# Side-chain substitutions in a minibinder against a CRM domain protein

The target is a CRM domain-containing protein from Tissierellia.

Target sequence: MITSKERAFLKSKLNTMKPSMRIGKDGIKEETLKAIDLYLNKNEIMKIQILNNSDVEVMELFGELEEKLGVEFLAKLGSNLSIYRKSEKNKLLHEFEK

Starting binder sequence: MSAARRRVAVGNPAVERLIRRFAREIARRRPVPLDRIRVGLVRGPDGELHLFMIARPEGPDAKAQRKAAFRLMERLAPGYLEEVRRALRAAR

The predicted pose of the binder on its target:
Amino acid sequence: MITSKERAFLKSKLNTMKPSMRIGKDGIKEETLKAIDLYLNKNEIMKIQILNNSDVEVMELFGELEEKLGVEFLAKLGSNLSIYRKSEKNKLLHEFEK
Amino acid sequence: MSAARRRVAVGNPAVERLIRRFAREIARRRPVPLDRIRVGLVRGPDGELHLFMIARPEGPDAKAQRKAAFRLMERLAPGYLEEVRRALRAAR
Repeated sequence: MITSKERAFLKSKLNTMKPSMRIGKDGIKEETLKAIDLYLNKNEIMKIQILNNSDVEVMELFGELEEKLGVEFLAKLGSNLSIYRKSEKNKLLHEFEK
Repeated sequence: MSAARRRVAVGNPAVERLIRRFAREIARRRPVPLDRIRVGLVRGPDGELHLFMIARPEGPDAKAQRKAAFRLMERLAPGYLEEVRRALRAAR
């Protein structure tokens, strides 16, 4: 569970991030899920932009990623979804625990 | 473990009742049957609440039914979120 300090840290970080992935008319494919999984293993946090030509809704994308990859919700801003998943190798949030 | 740990108000009966009522309202309007819908509530880093849904209709109209369910969710969500916020304040 994200603490108040972790929320503040993540909000600050999200404000400076550019989307690392864009989802267009091809939607969510197995290759898309694999790329997101690998990115989260490396970075723990990710911002995804849904392009205007996509039939995918932001909260639909979150639901699919939550079910299939176990991601956690961080933020929704317009067509952008920000998500978190703990990574044992690259622990962003552990800087604030202890 | 499960992403359910990020869901707001697990164990709050009034909020759980509102979430179930929301799912039933979507199913009643027949884009997607109730047993093919899961609705949840999440909180962002600034405390803002969001509803989310997983909808898995079957059959030849499944894509259109799923899209209709998400459009319906967008239309109904503001009212339900206001009721959820009120219930969360009352539980403090």

Every structure and binding change here is a computed prediction, not a measurement.

## Candidate 1: I54V

After I54V, the predicted affinity for the target is higher. Ile54, on the binder's second strand, rests against target Gly63 and Glu67. Valine keeps the Gly63 contact and releases Glu67, which gains a salt bridge with binder Arg38. Trimming one carbon may make room for that charge pair while preserving a branched side chain suited to a strand. This becomes the working design.

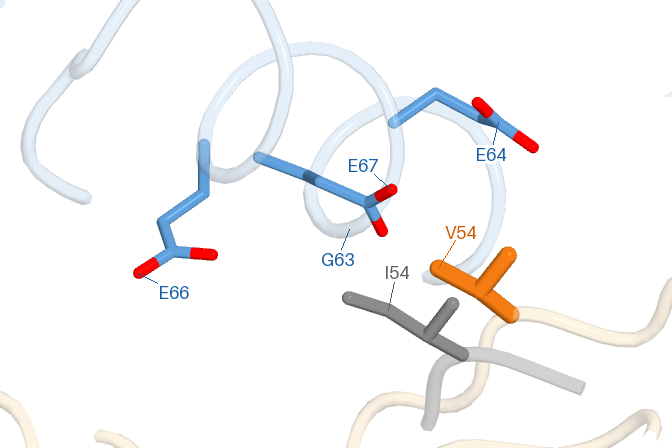
I54V near target Gly63, Glu64, Glu66 and Glu67, with the old side chain gray, the new one orange and target residues blue. Each close-up shows one of several predicted models, with close polar atoms joined by dashes; only those that persist from model to model count as bonds in the text.

## Candidate 2: R38E

R38E makes predicted binding much weaker. Arg38, on the binder's first strand, forms salt bridges with target Glu66 and Glu67 and a hydrogen bond to the backbone of Gly63. With glutamate there, the binder cannot be placed reliably on the target. The likely cause is a negative charge facing an acidic helix, turning attraction into repulsion. Arg38 stays.

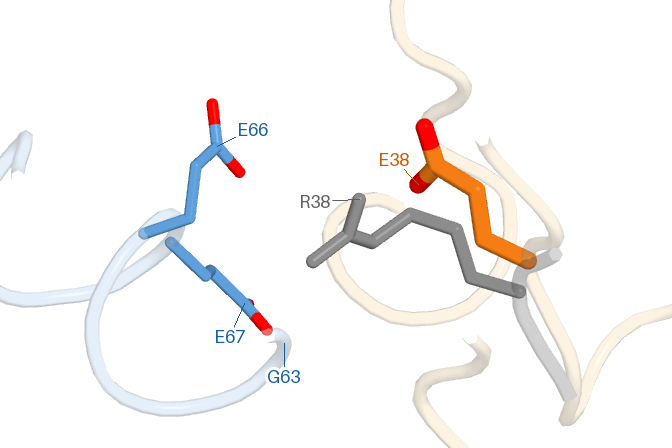
R38E beside target Gly63, Glu66 and Glu67.

## Candidate 3: F52I

The prediction for F52I: probably a far worse binder. Phe52, on the binder's second strand, lies against target Met59, Phe62 and Gly63, whereas the isoleucine variant has no dependable bound arrangement. Isoleucine branches close to the backbone and may fit this helix surface poorly, though there are no new contacts to confirm that. The substitution is dropped.

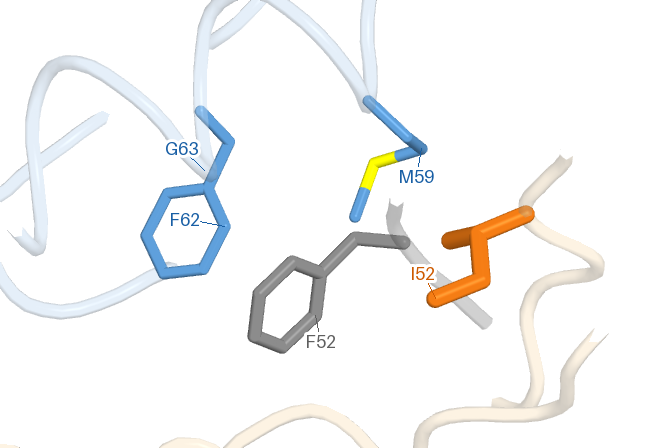
F52I with target Met59, Phe62 and Gly63.

## Candidate 4: P60K

With P60K in place, the binder is predicted to roughly match the working design. Neither proline nor lysine at this binder loop position makes lasting contact with the target, so the added charge seems to have no partner. Elsewhere, binder Glu74 no longer sits close to the like-charged target Glu57, with no evident benefit. Pro60 is kept.

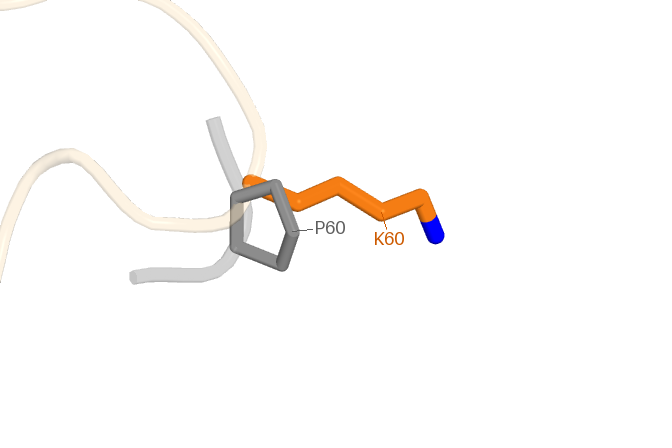
P60K, with no target residue near enough to be drawn.

## Candidate 5: R38S

After R38S, the computed affinity is far lower. Serine holds no stable contact with the target, so binder Arg38's links to target Gly63, Glu66 and Glu67 disappear, and the binder shifts position. Since serine is uncharged, this suggests that losing arginine's reach and positive charge is costly even without added repulsion. The working design retains Arg38.

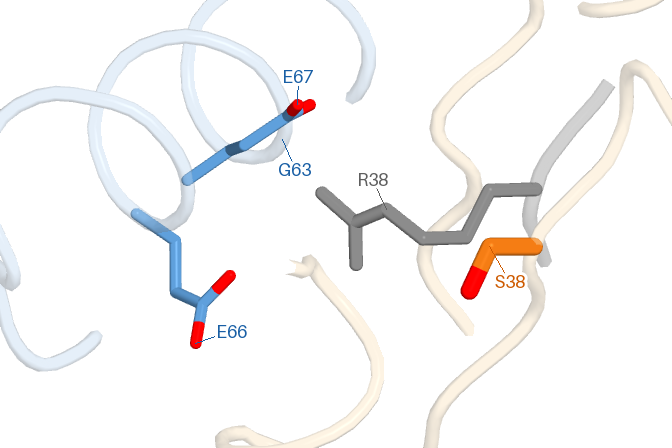
R38S beside target Gly63, Glu66 and Glu67.

## Candidate 6: V42A and M53L

V42A and M53L together make predicted binding little different. On the binder's first strand, Val42 touches target Phe62 and Phe73, while the shorter alanine reaches only Phe73. On the second strand, Met53 grazes target Met59 and Glu60, and leucine grazes just Glu60. Binder Phe70 picks up a contact with target Met59, which may offset the lost packing. Neither substitution is carried forward.

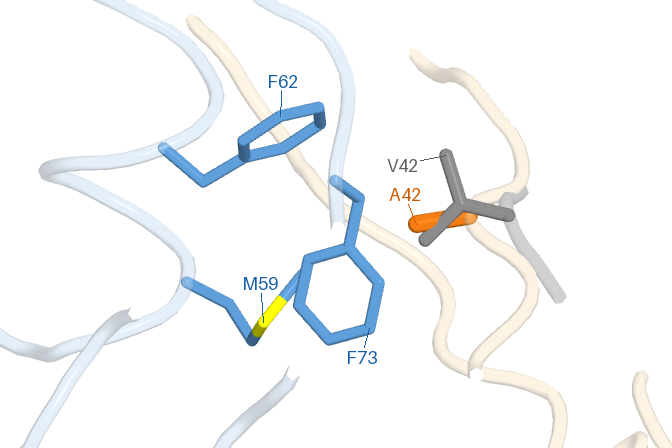
V42A near target Met59, Phe62 and Phe73.

## Candidate 7: P45L

P45L is predicted to give a much better binder. In the loop between the binder's strands, Pro45 touches target Arg7, Lys11 and Ala75. Leucine nestles against target Arg7, Leu10, Lys11 and Leu74, and its backbone hydrogen-bonds to Arg7 and to the backbone of Leu74. Binder Gly44 adds a backbone hydrogen bond to target Arg7, although binder Asp46 loses its salt bridge with target Lys11.

Leucine offers both a larger nonpolar side chain and the backbone NH that proline lacks, and both plausibly help seat the loop. P45L joins I54V in the working design.

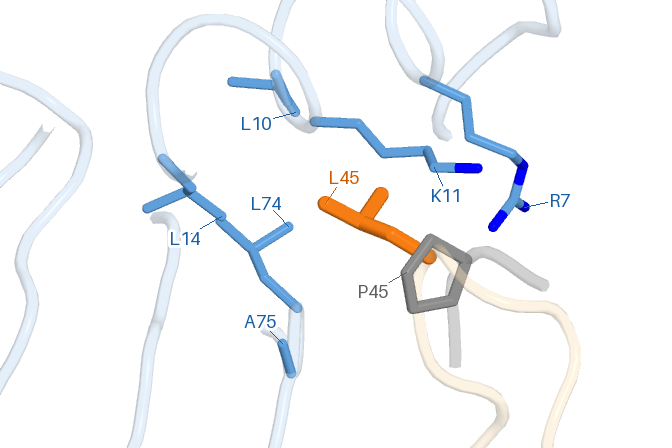
P45L among target Arg7, Leu10, Lys11, Leu14, Leu74 and Ala75.

## Candidate 8: H50F

With H50F in place, modelled binding is about level with the working design. Histidine and phenylalanine at this second-strand position both lie against target Met59, Phe73 and Lys76, suggesting that either flat ring fills the space. The hydrogen bond between binder Gly44 and target Arg7 is lost at no apparent cost. His50 stays.

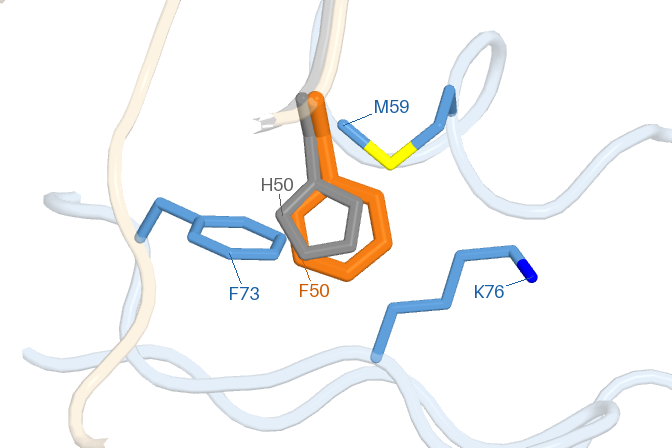
H50F with target Met59, Phe73 and Lys76.

## Candidate 9: R66P

After R66P, the expected affinity is lower. Arg66, in the binder's second helix, forms a salt bridge with target Glu60. Proline makes no consistent contact, and the nearby bridge from binder Lys63 to target Asp55 also goes. Beyond removing a charge, proline interrupts helical hydrogen bonding, so it may distort this part of the binder. It is not kept.

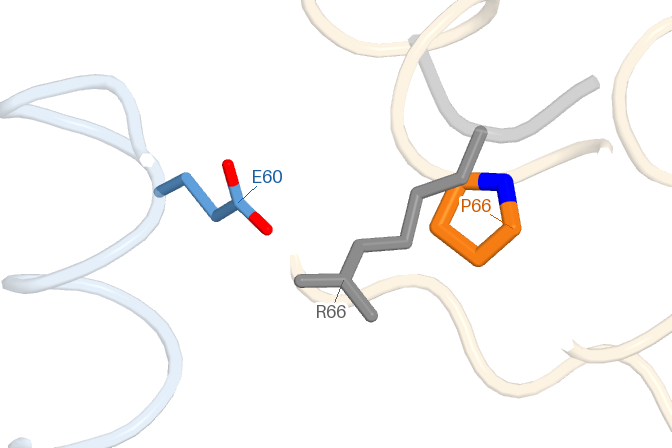
R66P beside target Glu60.

## Candidate 10: F52W and F70Q

F52W and F70Q together make predicted binding stronger. Binder Trp52 covers target Met59, Phe62 and Gly63 just as phenylalanine does, and Gln70, in the second helix, takes over Phe70's contact with target Glu60.

These unchanged partners do not explain the gain. The broader ring may cover the target helix more fully, or polar glutamine may suit the acidic surroundings, but neither substitution is tested alone. Both enter the working design.

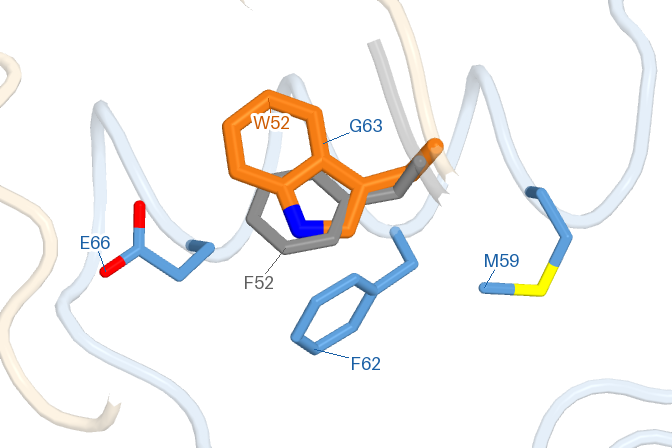
F52W with target Met59, Phe62, Gly63 and Glu66.

## Candidate 11: V42A and W52P

The prediction for V42A with W52P: probably a neutral change. Binder Ala42 again keeps target Phe73 and loses Phe62, while Pro52 keeps target Met59 and Phe62 but loses Gly63. Binder Gln70 gains contact with target Glu57, and binder Lys63 loses its bridge to target Asp55.

This is surprising, because proline usually suits strands poorly and isoleucine fares so badly here in an earlier background. The contacts do not account for it, but an aromatic ring is apparently not essential. Neither substitution is adopted.

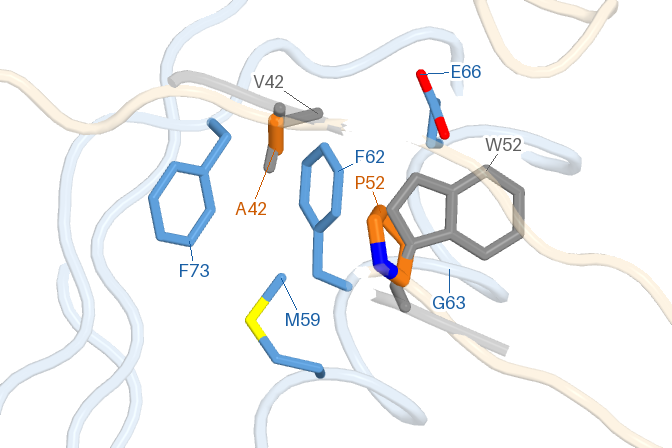
W52P and V42A near target Met59, Phe62, Gly63, Glu66 and Phe73.

## Candidate 12: R6V

With R6V in place, the binder is expected to perform about as well as the working design. Arg6, in a loop near the binder's N-terminus, only brushes target Met1 and Glu72, and valine has no regular partner. Binder Arg38 gains a hydrogen bond to the backbone of target Gly63 without changing the result. Arg6 remains.

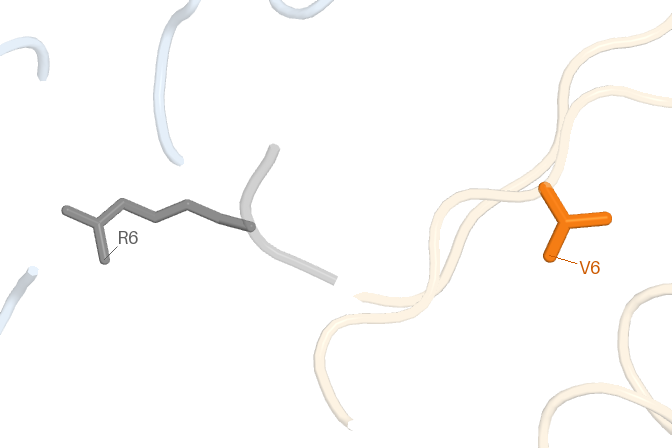
R6V, with the old binder overlaid on the new pose and no target residue close enough to draw.

## Candidate 13: R6K

After R6K, the predicted affinity is about the same. Lysine preserves the positive charge but gives up arginine's faint contact with target Met1 and Glu72. Since valine behaves similarly, charge at this binder position appears to matter little. The working design is unchanged.

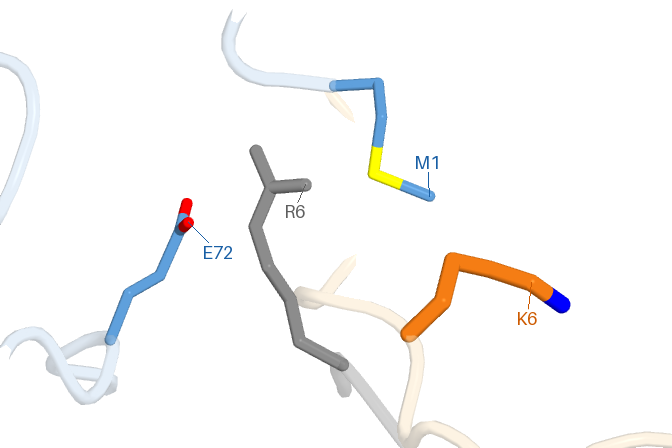
R6K near target Met1 and Glu72.

## Candidate 14: R56H

R56H makes essentially no difference to computed binding. Arg56, in the loop after the binder's second strand, bridges to target Glu64 and Glu67 but also sits near the positive target Lys68. Histidine rests against Glu67 and hydrogen-bonds to it. That bond, along with relief from charge repulsion, may balance the lost salt bridges. Arg56 is retained.

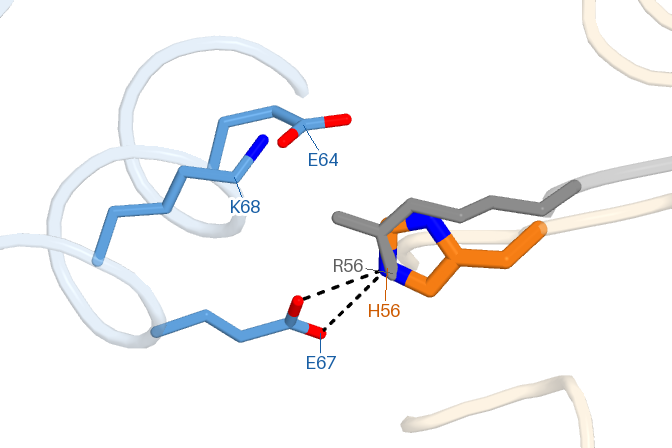
R56H with target Glu64, Glu67 and Lys68.

## Candidate 15: R66Y

R66Y is probably neutral for predicted binding. Binder Arg66 pairs with target Glu60 and hydrogen-bonds to the backbone of Asp55. Tyrosine instead leans on Glu60 and hydrogen-bonds to both Glu60 and Glu64.

Other contacts adjust: binder Trp52 reaches target Glu66, and binder Val54 trades target Glu64 for Glu67. At target Asp55, binder Lys63 loses its salt bridge and Lys67 swaps packing for a hydrogen bond to the backbone. Unlike proline, tyrosine still engages Glu60 and can sit within a helix, which may be why it is tolerated. Arg66 stays.

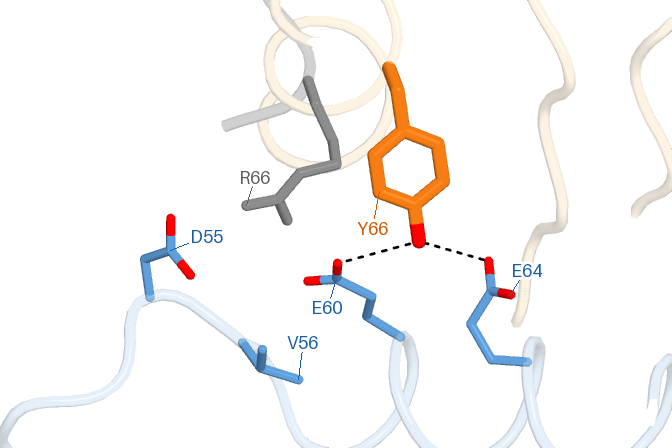
R66Y among target Asp55, Val56, Glu60 and Glu64.

## Candidate 16: R6M and K63A

With R6M and K63A in place, the binder roughly equals the working design in predicted affinity. Binder Met6 loses the marginal contacts with target Met1 and Glu72. In the second helix, Ala63 gives up lysine's packing and salt bridge with target Asp55, while binder Arg7 gains contact with target Glu66. The bridge seems dispensable, perhaps because binder Lys67 also pairs with Asp55. Neither substitution is kept.

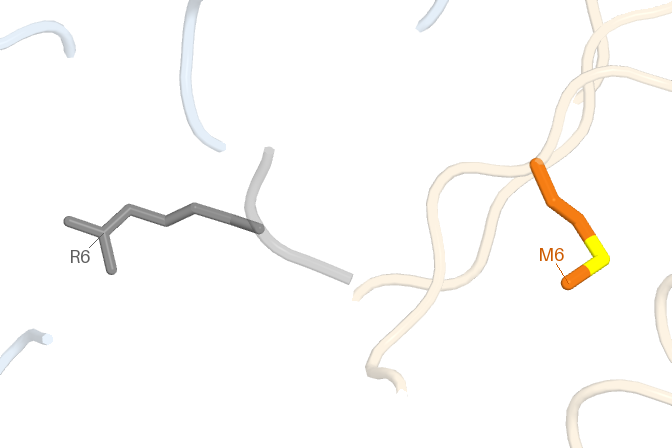
R6M, with the old binder superimposed on the new pose and no target residue within drawing range.

## Candidate 17: V54S

After V54S, the modelled affinity is lower. Binder Val54 sits against target Gly63 and Glu64, whereas serine hydrogen-bonds to target Glu67 and the binder changes position. Binder Trp52 now touches target Glu66, and binder Lys67 gains bonds to target Glu60 and the Asp55 backbone, while binder Lys63 loses its Asp55 bridge. The new contacts apparently cannot replace a snug nonpolar fit over the glycine. Val54 is kept.

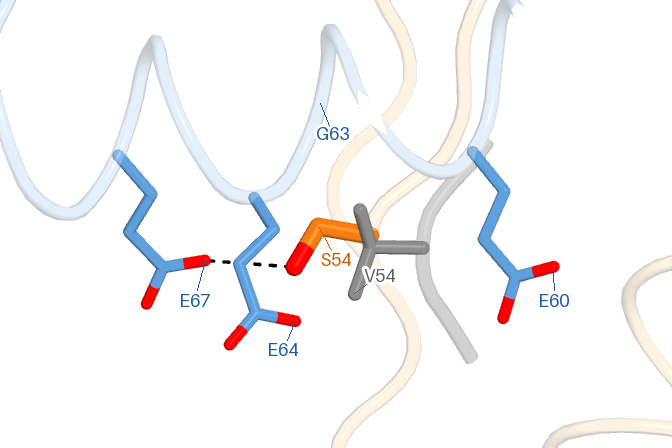
V54S near target Glu60, Gly63, Glu64 and Glu67.

## Candidate 18: L45A

L45A makes predicted binding weaker. Binder Ala45 retains the backbone hydrogen bond with target Leu74, but loses the one to target Arg7 and all of leucine's packing against Arg7, Leu10, Lys11 and Leu74. This suggests that leucine's advantage goes beyond freeing the backbone from proline, and that its bulk matters. Leu45 stays.

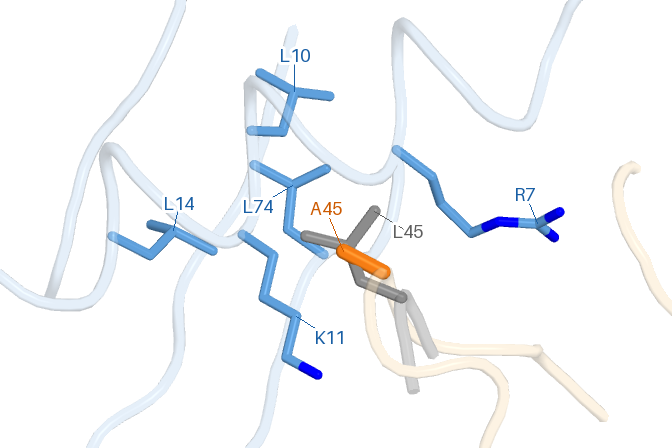
L45A among target Arg7, Leu10, Lys11, Leu14 and Leu74.

## The best design and what the target favors

Candidate 10 is the best of the series, carrying P45L, F52W, I54V and F70Q. It is predicted to bind far better than the starting design, with a confidently modelled interface.

Final binder sequence: MSAARRRVAVGNPAVERLIRRFAREIARRRPVPLDRIRVGLVRGLDGELHLWMVARPEGPDAKAQRKAAQRLMERLAPGYLEEVRRALRAAR

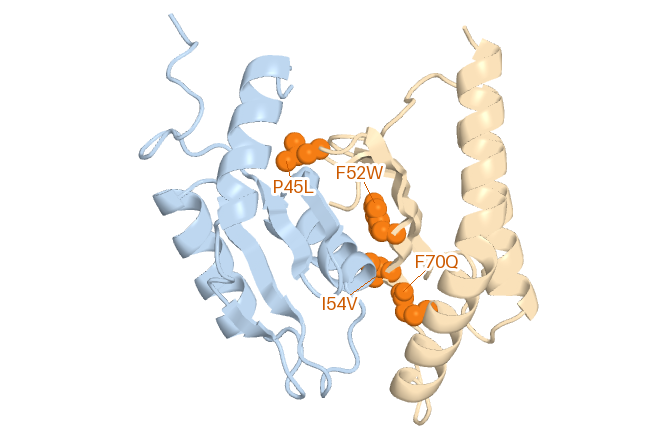
The whole final complex, with the target pale blue, the binder pale orange and side chains that differ from the start as orange spheres.

The predictions favor a bulky nonpolar residue at binder position 45, where leucine fits against target Arg7, Leu10, Lys11 and Leu74 and leaves the backbone free to hydrogen-bond. They also strongly favor arginine at binder position 38, facing the target's acidic helix, although in the final model it only rests against target Glu67.

Along the binder's second strand, the predictions prefer compact, nonpolar Val54 over target Gly63. Binder Trp52 covers target Met59, Phe62 and Gly63, and is favored as a pair with Gln70. Binder Val42 and His50 extend the packing to target Phe73, and position 66 does well with a side chain that engages target Glu60, either arginine or tyrosine. Binder positions 6, 50, 56, 60 and 63 tolerate the substitutions tried.

The binder changes to avoid, according to these predictions, are glutamate or serine at 38, proline or alanine at 45, isoleucine at 52, serine at 54 and proline in the helix at 66.